User: How does a nanobody grip a helical surface where acidic side chains lie among hydrophobic patches? Carboxylates invite positive partners, but burying charge costs hydration. The target is a bacterial plasmid stabilization system protein.

Target sequence: MRIIWSPLAVESVTEIAEYISQDKPSAAEKWVDTIFSKVEQLKSSPALGRIVPEISNDKFRELIYGNYRVIYRIEQSQISILTIRHGKQILPVEEIME

Starting nanobody: QLQLVESGGGLVQPGGSLRLSCEASGFTVGNVAVGWYRQAPGKQRELVAFIILRRTILYADSVKGRFTISRDNAKNTVYLQMNSLRPEDTAIYYCAANLRRGGPRRTYWGKGTPVTVSS

Predicted complex (target, then binder):
Amino acid sequence: MRIIWSPLAVESVTEIAEYISQDKPSAAEKWVDTIFSKVEQLKSSPALGRIVPEISNDKFRELIYGNYRVIYRIEQSQISILTIRHGKQILPVEEIME
Amino acid sequence: QLQLVESGGGLVQPGGSLRLSCEASGFTVGNVAVGWYRQAPGKQRELVAFIILRRTILYADSVKGRFTISRDNAKNTVYLQMNSLRPEDTAIYYCAANLRRGGPRRTYWGKGTPVTVSS
Repeated sequence: MRIIWSPLAVESVTEIAEYISQDKPSAAEKWVDTIFSKVEQLKSSPALGRIVPEISNDKFRELIYGNYRVIYRIEQSQISILTIRHGKQILPVEEIME
Repeated sequence: QLQLVESGGGLVQPGGSLRLSCEASGFTVGNVAVGWYRQAPGKQRELVAFIILRRTILYADSVKGRFTISRDNAKNTVYLQMNSLRPEDTAIYYCAANLRRGGPRRTYWGKGTPVTVSS
């Protein structure tokens, strides 16, 4: 299956990476590489992530990495990466389901 | 004022090449995440290529090995070299920059440059 990165997901990766980079630039690069690597696993295993509890819809899933949640949607022929949020942040369900 | 101006789009035959340019003003491309999205009629806007941080590049799977993103900080310009073009690459291509300007992080868009791949 193809991986499609939404604009919101790219904004999220950028925001988090720049935050980490202010403390340790190399840690930010490694964090980004790890996120991309984990997302790549979804090509062969779309259901690898758990169902997003806030949404309760089996098409919306998440990968957990440290304190971060990678929110994605399983579609007919592709996987859309919707956003990446810190586990303590309120998930903006309405914007994600758009 | 912040501005992104795309150029280099046009009509090209399958298998051909185009080089898109995006000249930025109001910010420095080397300091922000920048890249390209595209939108075909009736489809959602999708990522093509994006430079995150200094050297991390994300490509859509559909363009890997055919498209190359780069930037020239001296010219404040982002490029997309598109090789081995296919009819499914037909879309409006948008330059995008992801940065903060005194508020929440936002994506800023150019007006787009059309690319048509057709016999």

Advisor: We can weigh those demands by comparing each trial with the reference, the best design so far. All structures and binding changes here are computed predictions, not experimental observations. Numbering is sequential along each chain and follows no antibody scheme.

User: Does R106L, in CDR3, improve binding, or is it a liability?

Advisor: Neither; it's predicted to be neutral. Binder Arg106 only grazes target Glu11, and leucine does the same, so the charge seems to contribute little. The starting design remains the reference.

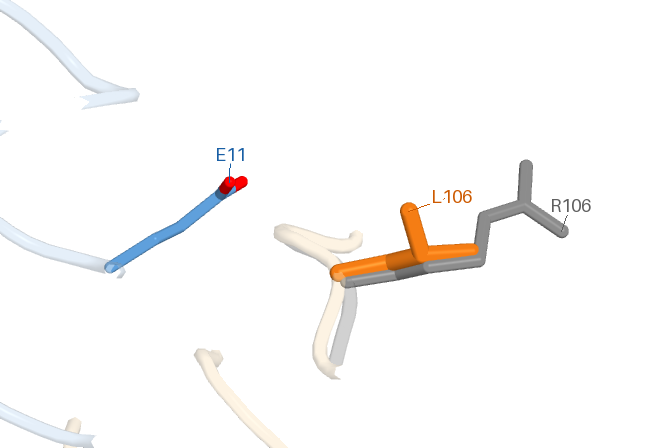
R106L beside target Glu11, with the old side chain gray, the new one orange and target residues blue. Each close-up shows one of several predicted models, with close polar atoms joined by dashes; some don't hold up in repeat predictions, and the text doesn't count them.

User: Is the L58Y/T107K variant a weaker or stronger partner for the target?

Advisor: Weaker, the predictions suggest, so it is dropped. In CDR2, tyrosine keeps Leu58's contacts with target Trp5 and Phe36. In CDR3, lysine rests against target Pro7 and Glu11 but forfeits Thr107's hydrogen bonds to Glu11. Binder Arg105 also loses its contact with target Thr14 and its salt bridge to Glu15. The CDR3 losses are a plausible cause, though neither mutation is isolated.

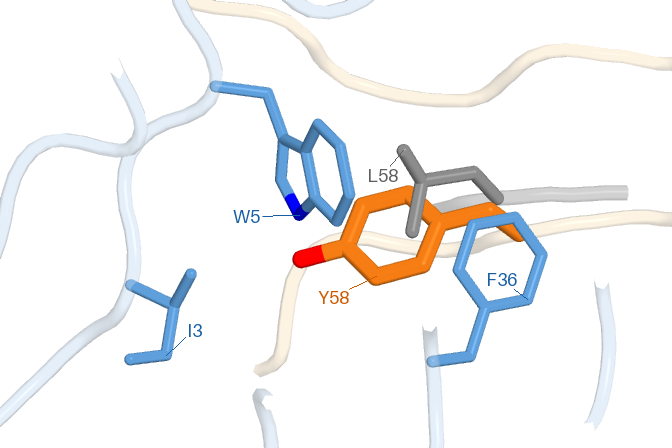
L58Y with target Ile3, Trp5 and Phe36.

User: Which direction does binding move with R100H?

Advisor: Nowhere; predicted binding stays about flat, and the reference stands. Arg100 in CDR3 forms a salt bridge with target Glu15, whereas histidine finds no lasting partner. That ion pair may be worth little, as is common where water competes.

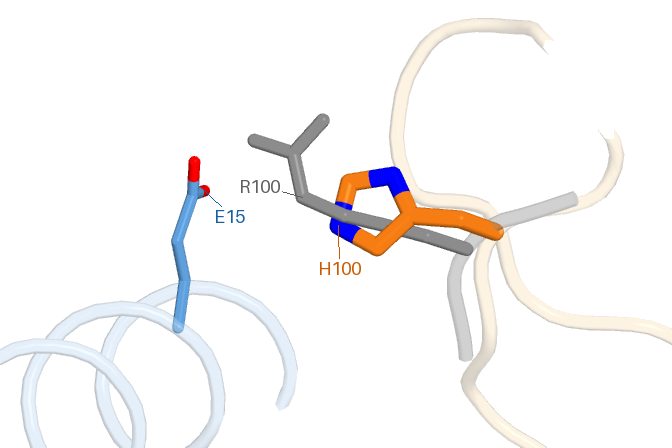
R100H with target Glu15.

User: Categorise I52T/T107K: affinity-enhancing, affinity-reducing, or affinity-neutral.

Advisor: Strongly affinity-reducing in the prediction, so it is discarded. In the reference, CDR2's Ile52 brushes target Val13, Thr14 and Phe36, while binder Thr107 hydrogen-bonds to target Glu11. The variant cannot be placed reliably on the target, so there are no new contacts to interpret. Making position 52 smaller and polar may compound the loss of Thr107, but that is conjecture.

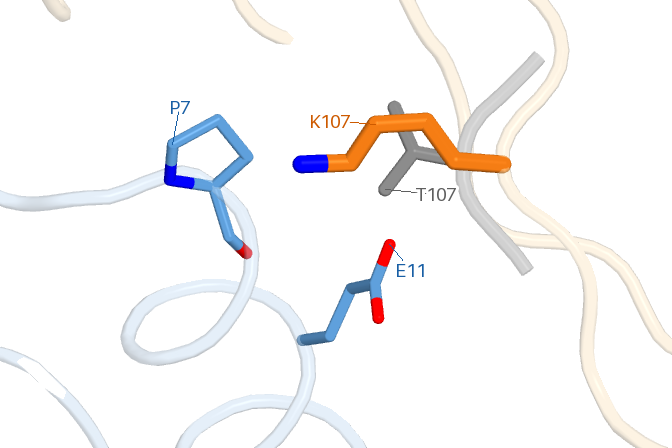
T107K laid onto the reference pose, with target Pro7 and Glu11.

User: True or false: compared with the reference, R55S changes binding very little.

Advisor: True, as modelled, and the mutation is not kept. In CDR2, Arg55's salt bridge with target Glu29 becomes a serine hydrogen bond, while binder Thr107 loses some packing against target Glu11. A positive charge seems dispensable at position 55.

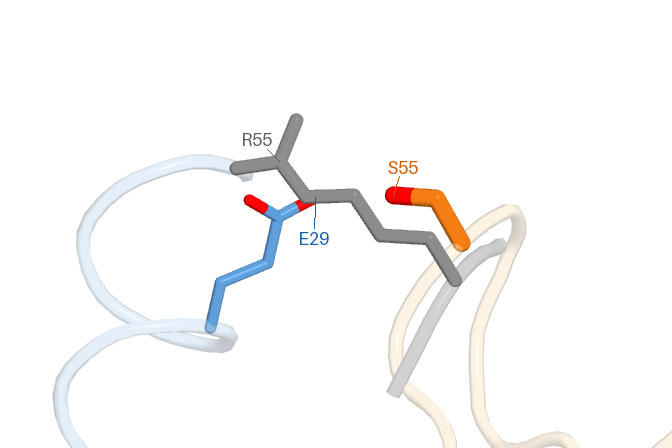
R55S with target Glu29.

User: Does N98K/R106Y help binding, or is it a liability?

Advisor: It's a predicted liability, so the reference holds. CDR3's Asn98 lies against target Glu11 and Thr14; lysine keeps Glu11, leaves Thr14 and hydrogen-bonds to the target backbone at Pro7. Binder Tyr106, like arginine, only skims Glu11. Binder Lys64 gains a salt bridge to target Glu40, but binder Thr107 loses its backbone hydrogen bond to Glu11, and binder Arg105 loses its Thr14 contact and its bridge to target Glu15. The pair probably unsettles CDR3, with each mutation's share unknown.

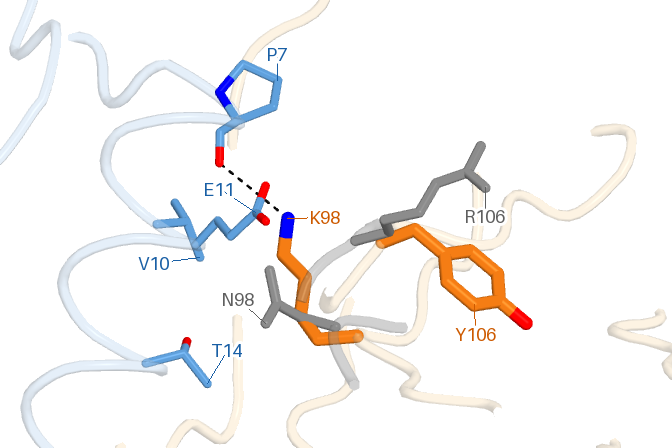
N98K/R106Y with target Pro7, Val10, Glu11 and Thr14.

User: Is the R105H variant a weaker or stronger partner?

Advisor: Stronger, by prediction, and it becomes the reference. Arg105 in CDR3 lies along target Glu11, Thr14 and Glu15, with salt bridges to Glu15 and Glu18. Histidine sits against Glu15 and hydrogen-bonds to Glu18, while binder Asn98 gains a hydrogen bond to Thr14. A compact ring may fit this helix better than a long, flexible cation, despite the surrounding acids.

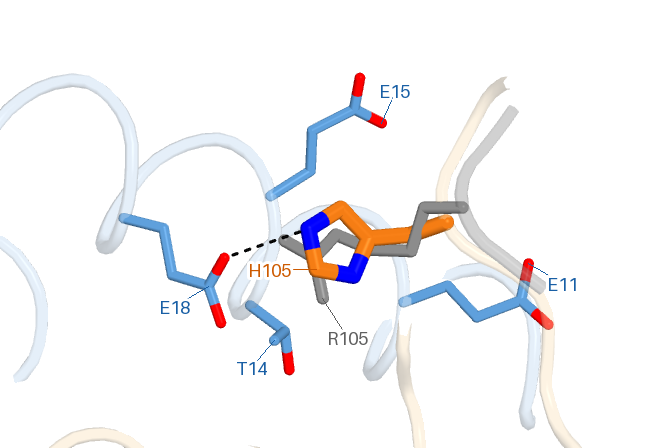
R105H with target Glu11, Thr14, Glu15 and Glu18.

User: Which way does binding move with R55P?

Advisor: It stays level in the prediction, so arginine remains. Proline gives up binder Arg55's salt bridge and scarcely reaches target Glu29. The loop apparently tolerates both the lost charge and a more constrained backbone.

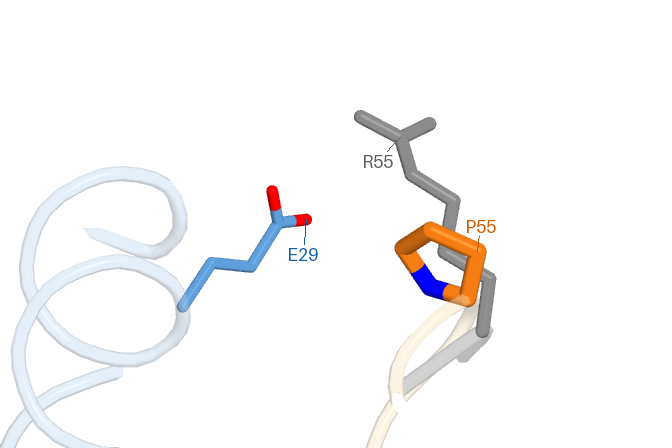
R55P with target Glu29.

User: How would you categorise T107R: affinity-enhancing, reducing, or neutral?

Advisor: Affinity-reducing, as computed, so threonine stays. Binder Thr107 hydrogen-bonds to target Glu11 through both backbone and side chain. Arginine abandons Glu11 to lean on target Pro7 and bond to its backbone. Binder Asn98 loses target Thr14 and binder Trp109 loses Pro7, although binder Asp61 gains a hydrogen bond to the backbone of target Ile3. Both T107K variants point the same way: a long cation seems a poor substitute for this short hydrogen-bonding residue.

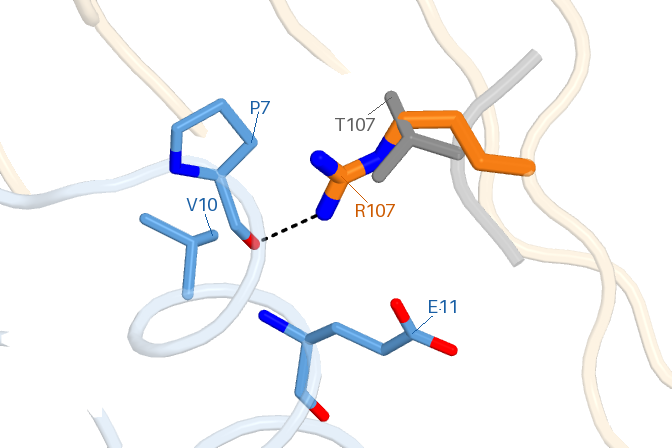
T107R with target Pro7, Val10 and Glu11.

User: True or false: N31R makes little difference to binding.

Advisor: True, according to the predictions. Neither Asn31 in CDR1 nor its arginine replacement holds a contact with the target, so the added charge has no evident partner. The reference is unchanged.

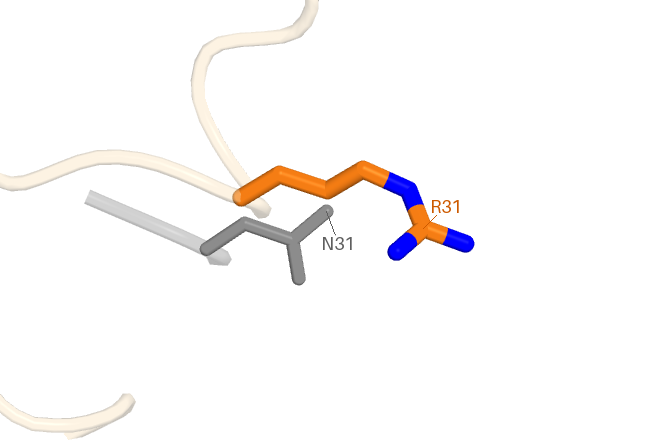
N31R, with no target residue near enough to be drawn.

User: Does V32T/T56K improve binding, or is it a liability?

Advisor: It improves predicted binding, and both mutations join R105H in the reference. Binder position 32, in CDR1, has no persistent target contact before or after. In CDR2, Thr56 touches target Val32, whereas lysine lies against target Glu29 and forms a salt bridge with Asp33. Binder Asp61 also gains a hydrogen bond to the backbone of target Ile3. The new ion pair is a plausible explanation, but an indirect contribution from V32T cannot be excluded.

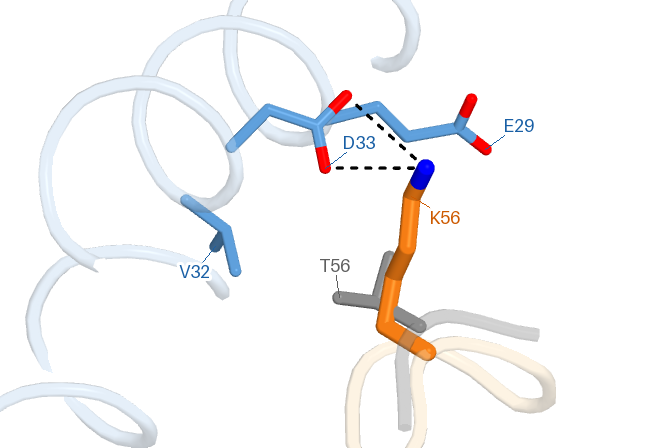
T56K with target Glu29, Val32 and Asp33.

User: Is the R55Q variant a weaker or stronger partner than this reference?

Advisor: Apparently neither, as modelled, so it is not adopted. Glutamine loses binder Arg55's salt bridge to target Glu29 and makes no stable contact in its place, again suggesting that this bridge adds little.

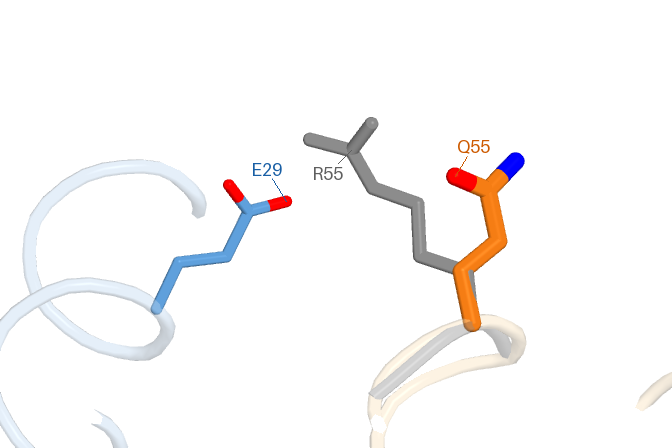
R55Q with target Glu29.

User: Which direction does binding move with R55S, now that the binder carries Lys56?

Advisor: Nowhere much, the predictions say, and the reference stands. This time serine does not even hydrogen-bond to target Glu29. Its earlier tolerance therefore probably does not depend on replacing the salt bridge with another bond.

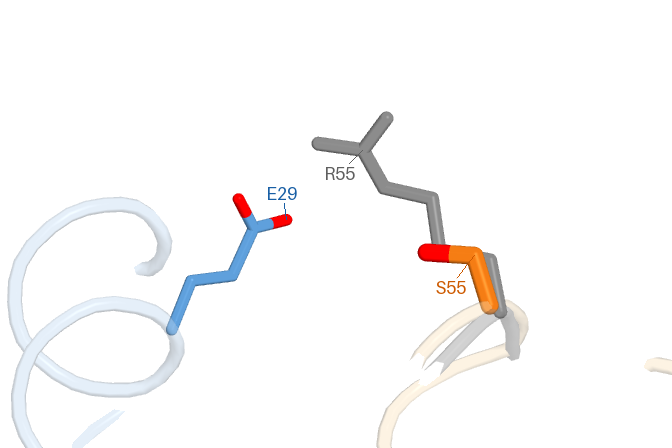
R55S with target Glu29.

User: Categorise L53H: affinity-enhancing, affinity-reducing, or affinity-neutral.

Advisor: It is expected to reduce affinity, so leucine stays. CDR2's Leu53 nestles against target Ala17, Ala28 and Glu29; histidine keeps only the alanines. Binder Arg55 loses its bridge to Glu29, and binder Asp61 its bond to target Ile3. A patch lined with alanine methyl groups probably suits an aliphatic side chain better than a polar ring.

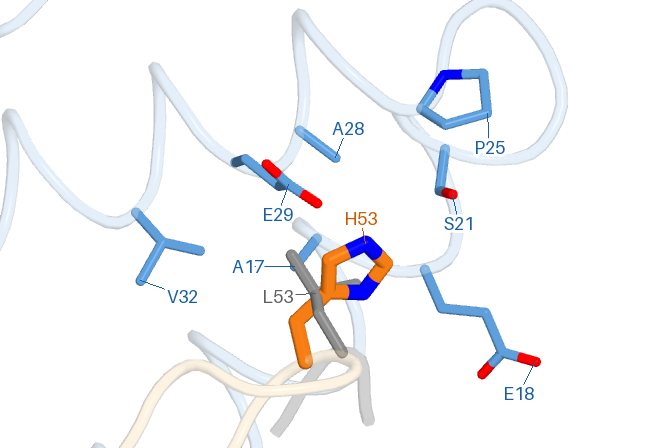
L53H with nearby target residues, including Ala17, Ala28 and Glu29.

User: True or false: against the current reference, R100H changes binding very little.

Advisor: True; computed binding is about the same, and arginine is retained. Here binder Arg100 only just reaches target Gln22, and histidine makes no sustained contact, so there seems little to lose.

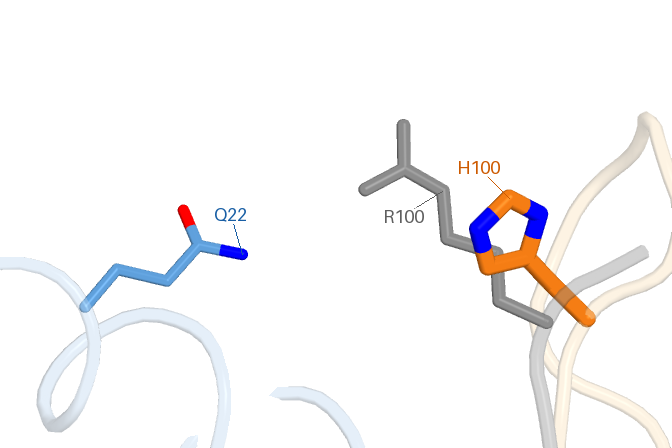
R100H with target Gln22.

User: Is K56R an improvement or a liability?

Advisor: Neither; it's modelled as neutral, so lysine stays. Arginine preserves binder Lys56's contact with target Glu29 and salt bridge to Asp33, adding a bridge to Glu29 and contact with target Val32. These additions bring no clear predicted benefit, perhaps because either cation already satisfies Asp33.

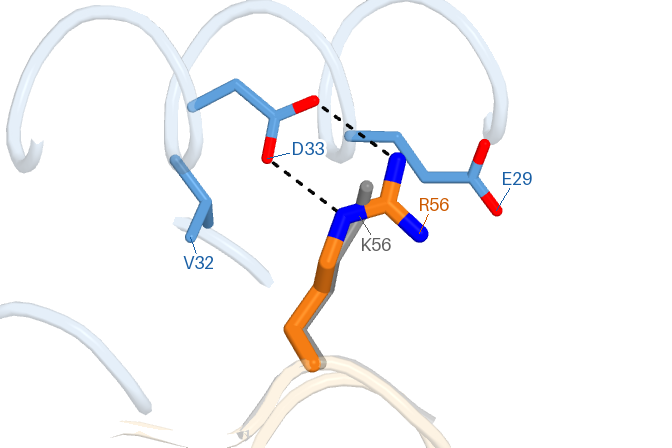
K56R with target Glu29, Val32 and Asp33.

User: Is the H105F variant a weaker or stronger partner for the target?

Advisor: Stronger, it appears from the predictions, and it becomes the reference. Binder His105 rests against target Glu15 and Glu18, while phenylalanine also covers Glu11 and Thr14. Elsewhere, binder Arg45 meets target Pro7, and binder Lys64 no longer sits near the like charge of target Lys43. Binder Leu58 loses target Trp5, and binder Asp61 loses its bond to target Ile3. The larger, nonpolar ring probably exploits the surface formed by the threonine methyl and the glutamates' methylene groups.

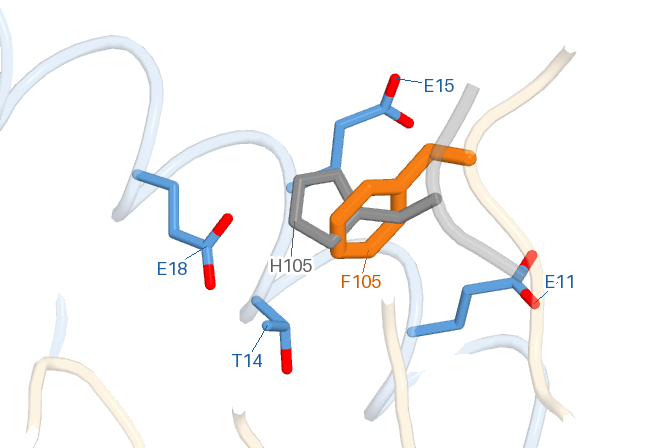
H105F with target Glu11, Thr14, Glu15 and Glu18.

User: Which design comes out best overall?

Advisor: The one carrying V32T/T56K/R105F relative to the start, which is predicted to bind far better than the starting nanobody, with a confidently modelled interface.

Its sequence: QLQLVESGGGLVQPGGSLRLSCEASGFTVGNTAVGWYRQAPGKQRELVAFIILRRKILYADSVKGRFTISRDNAKNTVYLQMNSLRPEDTAIYYCAANLRRGGPFRTYWGKGTPVTVSS

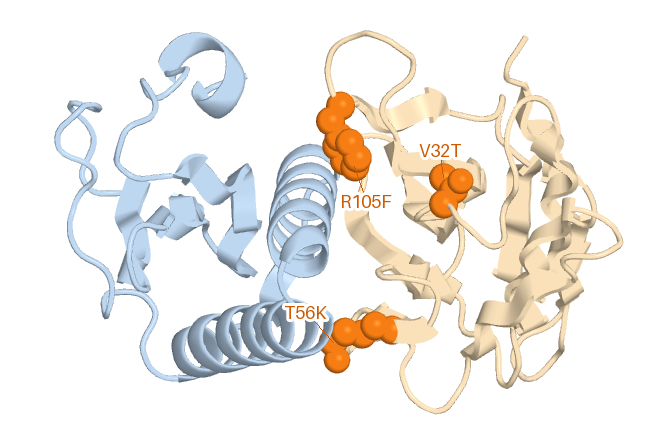
The whole final complex, with the target pale blue, the binder pale orange and side chains that differ from the start as orange spheres.

User: What does this target want from a binder?

Advisor: In CDR3, the predictions favor a nonpolar aromatic ring at 105, across the target helix from Glu11 to Glu18. They also favor keeping short polar residues nearby, with binder Thr107 hydrogen-bonding to target Glu11 and binder Asn98 to target Thr14.

In CDR2, they favor leucine at 53 against the target's alanines and lysine or arginine at 56 near target Asp33, though that gain is seen only alongside V32T. Binder Ile52 and Leu58 supply hydrophobic contacts, but the case for keeping them, as for Asn98, rests on paired mutations. The framework contributes too, although no trial probes it: binder Tyr37, Leu47, Phe50 and Trp109 together cover target Trp5, Pro7 and Val10.

Binder positions 31, 55, 100 and 106 are indifferent to the substitutions tried. The predictions argue against a long cation at 107, a polar ring at 53, and the assumption that every target glutamate needs a positive partner. On this acidic surface, they often reward close packing and well-placed hydrogen bonds more than another salt bridge.